# Reading the binding site of a DUF4258 protein

A phenylalanine juts from a strand of the target, a DUF4258 domain-containing protein from Pseudomonadota. A 93-residue minibinder lays its first helix across that ring and the neighboring strands, while its second and fourth helices touch the edges of the site.

Target sequence: MSNIVALDLTCANAKQLIAEIAKDSARVFYTTHAEKRMKERKITRSQVQRCLLHGKITEGPYRDIHGKWCLTLETFSAGEPVAVVAALDKDSDGSMIIIITSY

Starting binder: NNYEGLSPEERERARRIRLERNGASIALEAAIRRNGVFTARILRLLREVERARTPRQGIRALRRLLPKVSPPVRPAVEDYIEFFEEVLAEMQQ

Predicted complex (target, then binder):
């Protein structure tokens, strides 16, 4: 079974795309659910942005039933482990990231 | 033919609503994916929610979905219902 090579290429492309979009915080949308979880767990938007820029993909990328790319990123930096469930979307101004939840 | 476009506030509200809807839909699908399988009935109801043209249509489809998903999925269905209920409340202002 050699699915690992294909997944690595998909993960590498997805990670690069997420990091590129996340450089502009206006392109990152936090859902109400995500904000509730961040408040409960004391996770800041800075921590989420760091995870988007530097985290590892631990789930996905996969397409949802509507064709949107979804994934989970995690950062394991000292003292602040953060997981972010995110999806790729678009609006009239271009590509966006939707933050589904964080823990 | 007297459309001037939405004000910045109206445009931002519409964008927020669309992105929240997309987020609720994705969260529900992720919950189903982690806790079961996409049956034909579940997929049909999910498409009905996607195609809903009013919040009430969305709520009706989601309420029919509730008994068809496993207990761990139900909070994501309820969150999506709450989204539509908030949109209804905003429409009355």
């Amino acid at each position: 079974m050699s699915n690992i090579v294909a997944l690595d290429l998909t993960c590498a492309n997805a990670k690069q795309l997420i990091a590129e979009i996340a450089k502009d915080s206006a392109r990152v949308f936090y859902t109400t659910h995500a904000e509730k979880r961040m408040k409960e767990r004391k996770i800041t938007r800075s921590q989420v942005q760091r995870c988007l820029l530097h985290g590892k993909i631990t789930e996905g990328p996969y397409r949802d039933i509507h064709g949107k790319w979804c994934l989970t990123l995690e950062t394991f930096s000292a003292g602040e482990p953060v997981a972010v469930v995110a999806a790729l979307d678009k609006d009239s101004d271009g590509s966006m990231i939707i933050i589904i939840t964080s823990y | 033919n007297n459309y001037e476009g939405l004000s910045p506030e109206e445009r931002e509200r519409a964008r927020r609503i669309r992105l929240e809807r997309n987020g609720a839909s994705i969260a529900l699908e992720a919950a189903i994916r982690r806790n079961g399988v996409f049956t034909a009935r579940i997929l049909r109801l999910l498409r009905e929610v996607e195609r809903a043209r009013t919040p009430r249509q969305g709520i009706r489809a989601l309420r029919r979905l509730l008994p068809k998903v496993s207990p761990p999925v139900r909070p994501a269905v309820e969150d999506y219902i709450e989204f539509f209920e908030e949109v209804l409340a905003e429409m009355q202002q």

Every structure and outcome here is a computer prediction, untested by experiment. Each mutant is compared with the template, the best design so far. Swapped residues are always the binder's, and the partners they touch are the target's.

## Helix 1 and the target's strands

L19F/S25G/I26T changes helix 1. Leu19 packs against target Phe29, Met96 and Ile98, Ser25 hydrogen-bonds to His66, and Ile26 rests on Cys70, Ala87 and Ile100. Would these swaps likely compromise the binder's hold?

Prediction: unlikely; the hold would probably tighten. Phe19 spans target Phe29, Tyr30, Thr31 and Ile98, while Gly25 only grazes His66. Thr26 keeps Ile100 and hydrogen-bonds to Asp64. A broader ring and a new polar partnership may both help, though neither is tested alone. This mutant becomes the template.

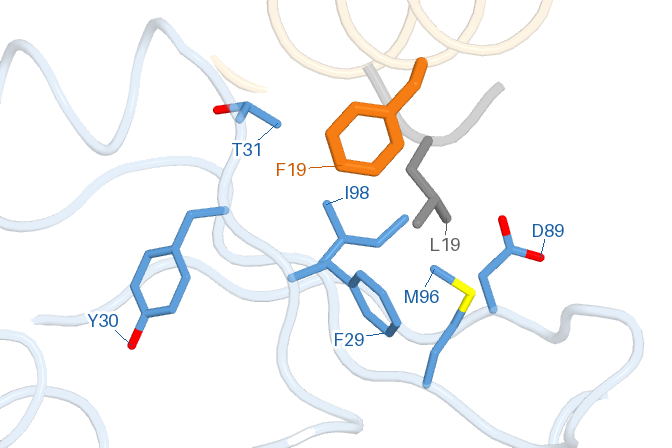
L19F, with the old side chain gray, the new one orange, and target residues including Phe29, Tyr30, Thr31 and Ile98 blue. Here and below, any dashes link polar atoms that lie close in one sampled model; the text goes by what most predictions agree on, which may be fewer bonds.

E29F/E50D alters Glu29, which lies against target Asp64 and Ile65 and hydrogen-bonds to the latter's backbone, and Glu50, which skims Ile65 and His66 from helix 2. Tighter or looser binding?

Prediction: neither, really, so the template stays. The new ring trades the backbone bond for packing on Tyr62, and Asp50 hydrogen-bonds to His66. Gains and losses may cancel.

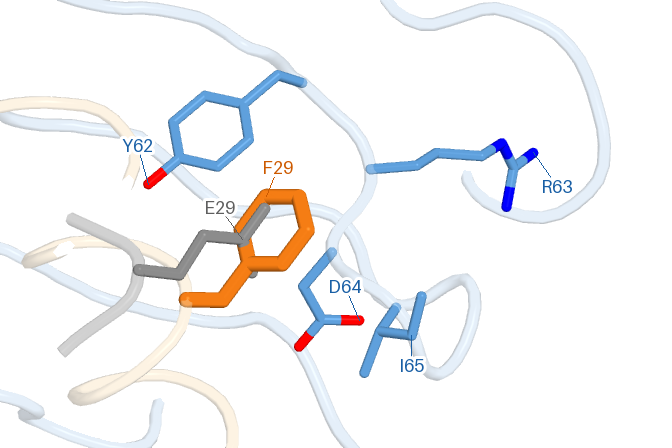
E29F beside target Tyr62, Asp64 and Ile65.

F19Y/E50Y/A76F adds a hydroxyl to Phe19, on the target's Phe29 patch, and enlarges two peripheral residues: Glu50 near His66, and helix 4's Ala76 near His33 and Arg37. Does binding survive intact?

Prediction: no, it weakens greatly, and no reliable pose emerges. Burying the hydroxyl could be costly, or the added rings could crowd the edges.

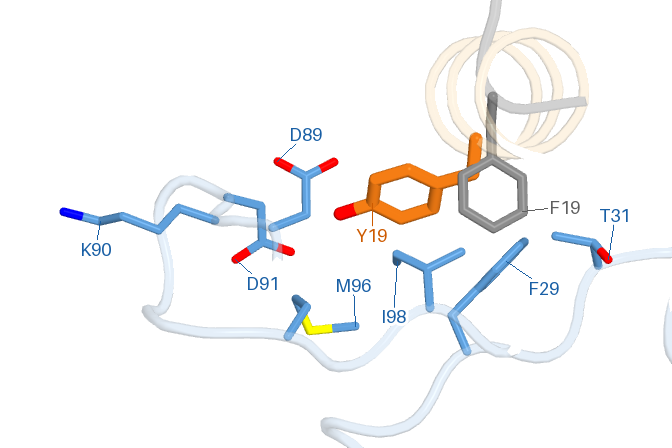
F19Y among target Phe29, Thr31, Asp89 and Ile98.

## Around the target's Thr32 and His33

E20M/G25R replaces Glu20, which hydrogen-bonds to the side chain and backbone of target Thr32, and Gly25, which brushes His66. Would the hold likely suffer?

Prediction: yes, severely; the binder finds no convincing position. Methionine cannot reproduce those hydrogen bonds, and arginine may not fit where glycine sits.

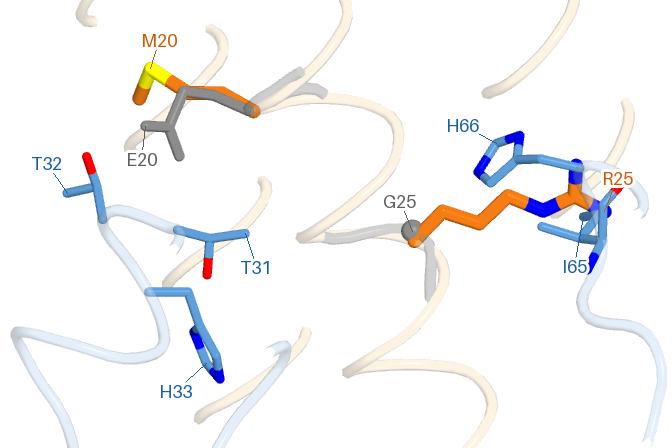
E20M/G25R laid onto the template's pose, near target Thr32 and His66.

E20R/P75K/D79Q changes the same Glu20 and two helix 4 residues. Pro75's backbone hydrogen-bonds to target Arg37, while Asp79 bonds to His33 and forms salt bridges with Lys36 and Arg37. Tighter or looser?

Prediction: far looser, with the pose uncertain. Removing acids and adding bases probably suits this positive stretch of the target poorly.

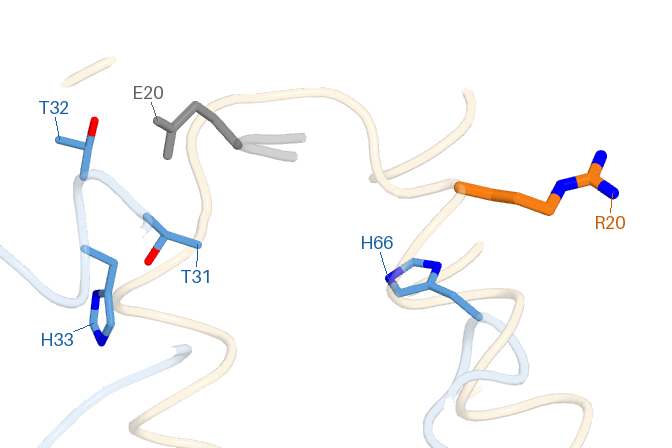
E20R laid onto the template's pose, near target Thr31, Thr32 and His33.

## Along the length of helix 1

F19Y/E29P/R33K alters Phe19 on the hydrophobic patch, Glu29 against target Asp64 and Ile65, and Arg33 against Glu59 and Tyr62. Does binding come through intact?

Prediction: no, it weakens drastically, leaving no dependable pose. Proline may distort helix 1, though the other swaps could share the blame.

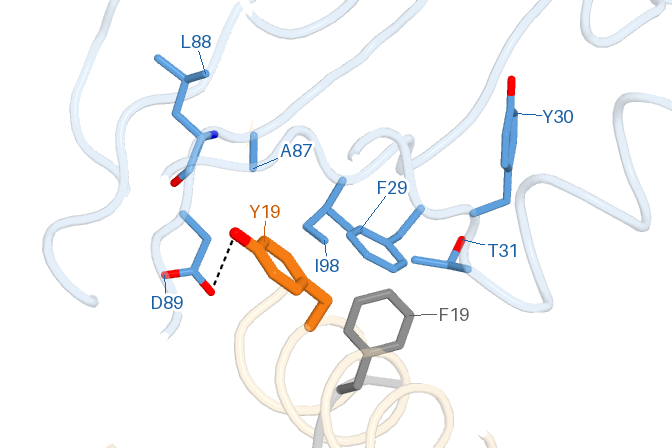
F19Y near target Phe29, Tyr30, Ala87 and Ile98.

E29Q/E50P removes the charge from Glu29, bonded to the backbone of target Ile65, and from Glu50, only loosely beside Ile65 and His66. Would this likely compromise the hold?

Prediction: unlikely; it probably stays about the same, and the template is kept. Gln29 hydrogen-bonds to the backbones of Arg63 and Ile65, and Pro50 packs against Ile65 and His66. Neither negative charge seems essential.

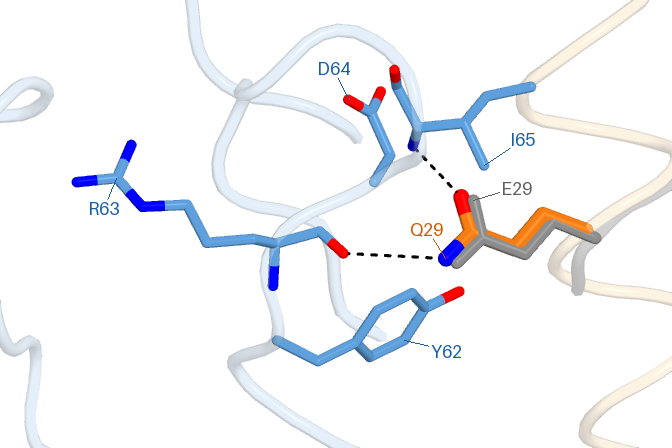
E29Q alongside target Arg63, Asp64 and Ile65.

R33D/D79E reverses the charge of Arg33, next to target Glu59 and Tyr62, and lengthens Asp79, the partner of His33, Lys36 and Arg37. Tighter or looser?

Prediction: much looser, with no trustworthy pose. Asp33 may repel Glu59, and the longer acid may overshoot its partners.

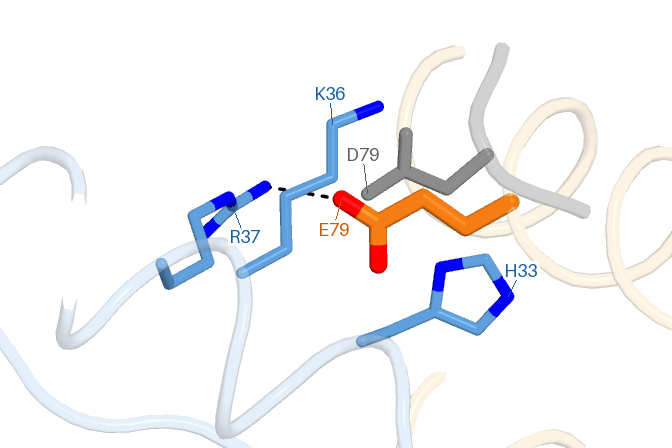
D79E with target His33, Lys36 and Arg37.

T26I/R34S replaces Thr26, hydrogen-bonded to target Asp64 and packed against Ile100, and Arg34, which bonds to and leans on Tyr103. Does binding survive intact?

Prediction: no, it weakens. The binder shifts, Ile26 meets Cys70 and Ile100 but loses Asp64, and Ser34 makes no lasting contact. Either lost hydrogen bond could matter.

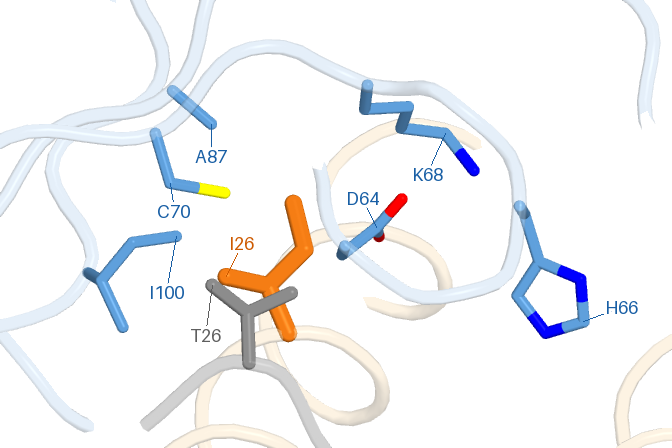
T26I among target Asp64, Cys70 and Ile100.

E20K/G23A/D79A changes Glu20 at target Thr32, Gly23 just beside Thr31 and Ile100, and Asp79 at His33, Lys36 and Arg37. Would the hold likely be compromised?

Prediction: yes, badly, and the binder cannot be placed with confidence. Alanine cannot form Asp79's salt bridges, and lysine brings positive charge toward an already basic helix.

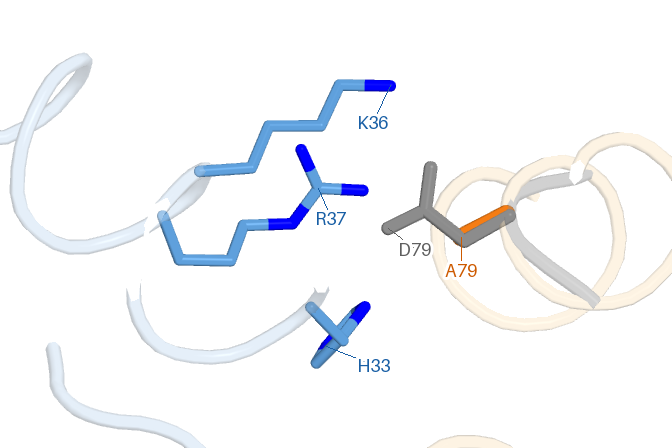
D79A laid onto the template's pose, facing target His33, Lys36 and Arg37.

A14E/T26V/R53E exchanges Thr26, the partner of target Asp64, along with Ala14 in helix 1 and Arg53 in a loop, neither in steady contact with the target. Tighter or looser?

Prediction: looser. The new glutamates stay off the interface, while Val26 packs against Cys70 and Ile100 without bonding to Asp64. Valine is nearly threonine's shape, so the missing hydroxyl is the likeliest cause, although the added negative charge could contribute.

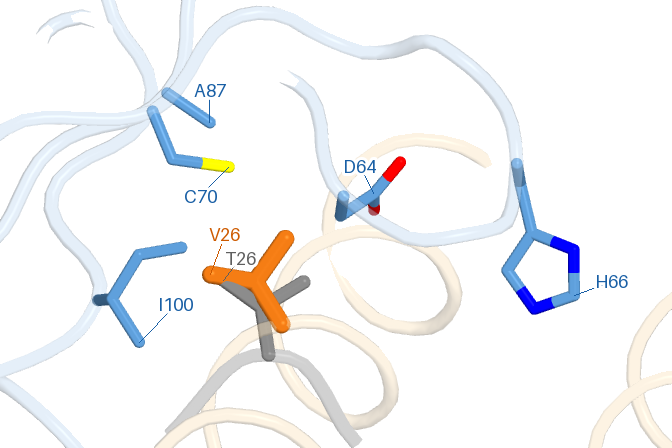
T26V near target Asp64, Cys70 and Ile100.

F19Y/E29Q/E82Y alters Phe19 on target Phe29 and Ile98, Glu29 at Ile65, and Glu82, which forms a salt bridge from helix 4 to Lys36. Does binding remain intact?

Prediction: no, it weakens sharply, with no credible pose. Gln29 is tolerated in an earlier mutant, so suspicion falls on the tyrosines. Every Tyr19 mutant fares poorly, but always alongside other swaps.

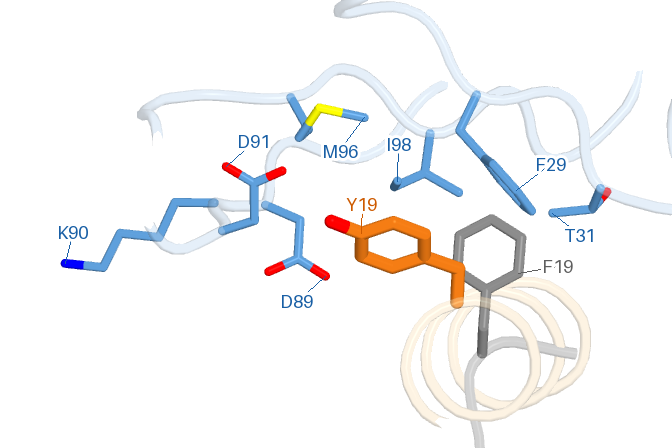
F19Y beside target Phe29, Asp89, Met96 and Ile98.

## The target's Ile65 loop and its surroundings

I32L/E50M changes helix 1's Ile32, which has no stable target contact, and Glu50, which hardly reaches Ile65 and His66. Would this likely loosen the hold?

Prediction: unlikely; it would probably tighten. Met50 packs against Ile65, as the binder's Leu46 now does, while Leu32 stays clear of the target. A flexible, nonpolar chain plausibly covers the isoleucine well, though Leu32 might help indirectly. Both swaps enter the template.

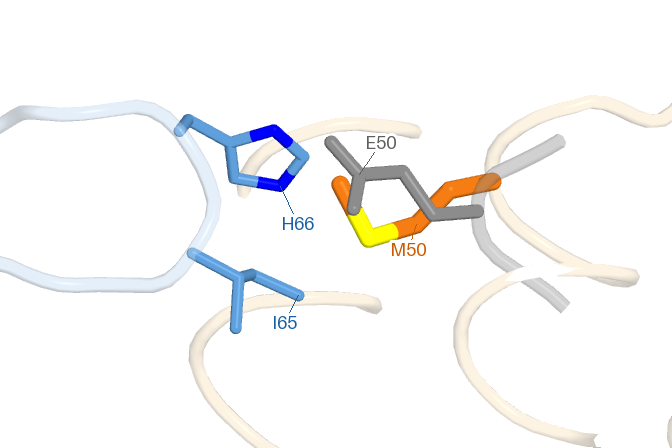
E50M next to target Ile65 and His66.

E29T/A76I shortens Glu29, which grips target Asp64 and Ile65, and enlarges Ala76, at the fringe of His33. Tighter or looser?

Prediction: far looser. Thr29 scarcely reaches Ile65 and loses the backbone bond. Ile76 packs against His33, but the binder's Ala27 loses that contact. Threonine may be too short where glutamine and phenylalanine serve, or Ile76 may nudge helix 1 away.

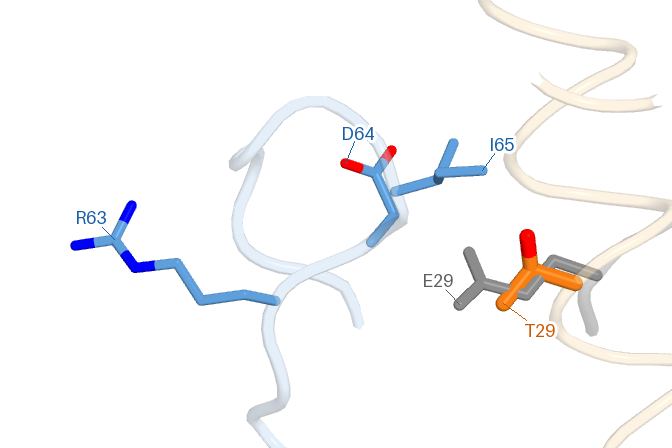
E29T near target Arg63, Asp64 and Ile65.

G23A/T26V/L32M alters Gly23, grazing target Thr31 and Ile100, Thr26, bonded to Asp64, and the noncontacting Leu32. Does binding survive intact?

Prediction: no, it weakens greatly. Ala23 presses on Thr31, Val26 touches Asp64 and Ile100 without the hydrogen bond, and Met32 stays off the target. The lost hydroxyl is again a suspect, perhaps compounded by crowding at position 23.

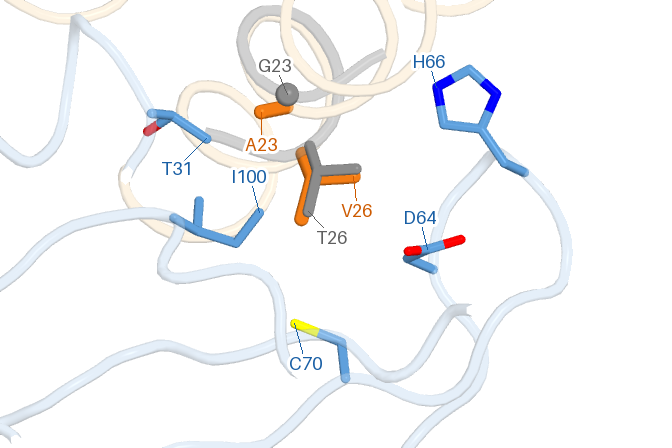
T26V and G23A with target Thr31, Asp64 and Ile100.

## The two ends of the site

R34V/M50R replaces Arg34, resting on target Tyr103, and Met50, resting on Ile65. Would the hold likely be compromised?

Prediction: yes, heavily. Val34 has no persistent partner, Arg50 only skims Ile65, and the binder's Leu46 loses Ile65. Packing at both spots seems to count.

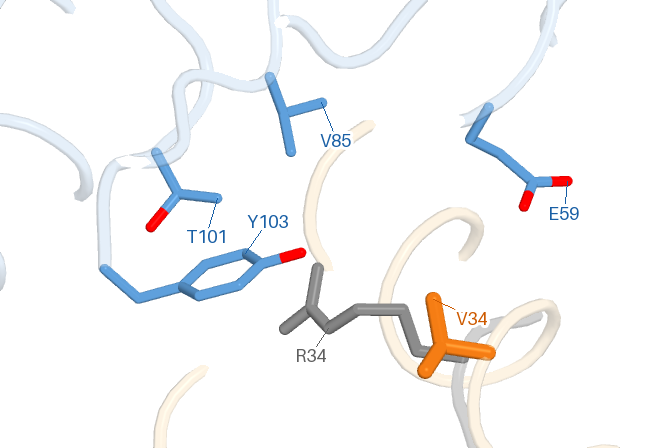
R34V near target Glu59, Val85 and Tyr103.

R16F/R34S/E82N changes helix 1's Arg16, which has no regular partner, Arg34 on target Tyr103, and Glu82, paired with Lys36. Tighter or looser?

Prediction: very much looser, with no well-defined pose. Giving up both the tyrosine contact and the salt bridge may be too costly; Phe16's role is unclear.

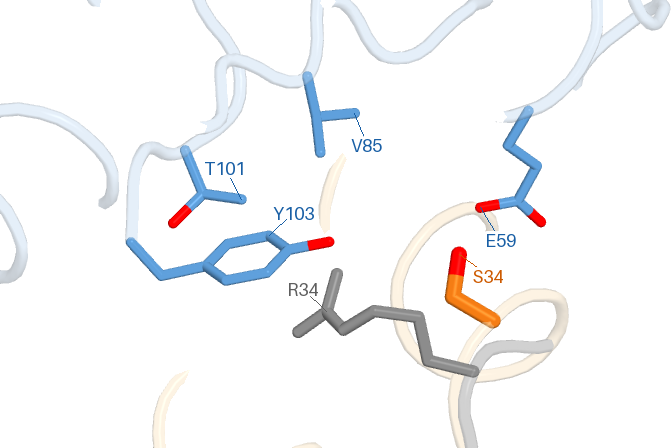
R34S laid onto the template's pose, near target Glu59 and Tyr103.

R16K/E20N exchanges the unpartnered Arg16 and shortens Glu20, hydrogen-bonded to the side chain and backbone of target Thr32. Does binding survive intact?

Prediction: yes, and it improves. Lys16 and Asn20 both pack against target Phe29, and Asn20 keeps the bond to Thr32's backbone. The binder's Arg15 and Arg18 gain salt bridges to Asp91 and Asp89. The pair may help this end of the helix settle, and the mutant becomes the template.

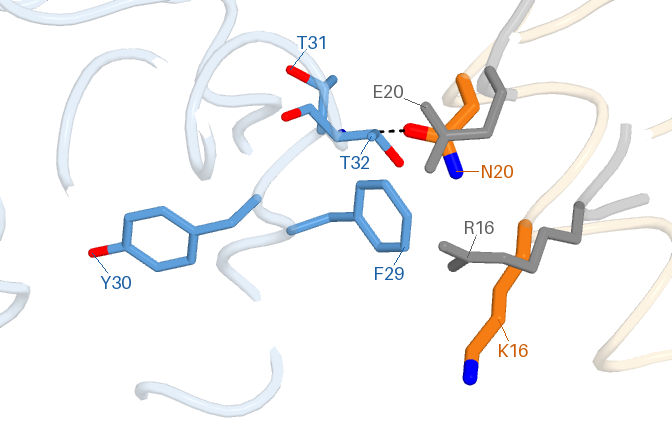
R16K/E20N beside target Phe29, Thr31 and Thr32.

## What the target wants

The best design carries R16K/L19F/E20N/S25G/I26T/I32L/E50M. It is predicted to bind far better than the start, with a confidently modelled interface.

Final binder: NNYEGLSPEERERARKIRFNRNGAGTALEAALRRNGVFTARILRLLREVMRARTPRQGIRALRRLLPKVSPPVRPAVEDYIEFFEEVLAEMQQ

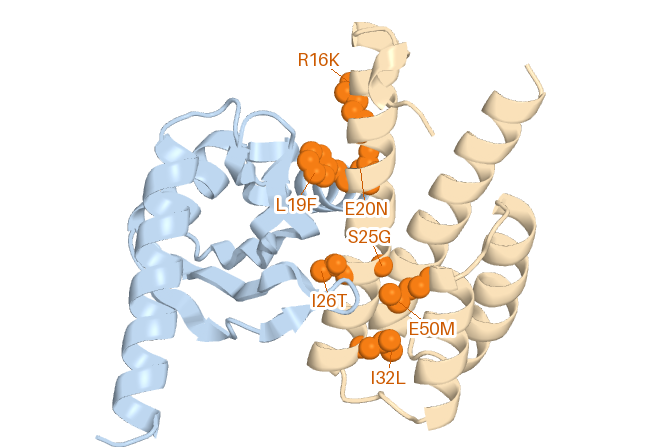
The final complex, with the target pale blue, the binder pale orange, and side chains that differ from the start as orange spheres.

Since swaps come in groups, credit to any one is an inference. On helix 1, the predictions favor phenylalanine at 19 over target Phe29, Met96 and Ile98, with Lys16 alongside and a short hydrogen-bonding residue at 20 for Thr32's backbone. They favor threonine at 26, polar toward Asp64 and nonpolar toward Ile100, and a side chain at 29 long enough to lie along Asp64 and Ile65.

Around that core, they favor methionine at 50 with Leu46 on target Ile65, and arginines at 33 and 34 for Tyr62 and Tyr103. Charges should be complementary: binder Arg15 and Arg18 for target Asp91 and Asp89, and binder Asp79 and Glu82 for the basic helix bearing Lys36 and Arg37.

The predictions argue against tyrosine at 19, methionine or a base at 20, a purely nonpolar residue at 26, and proline or threonine at 29. They also disfavor added bulk at 23, 25 or 76, arginine or tyrosine at 50, and replacing Arg33, Arg34 or the two helix 4 acids.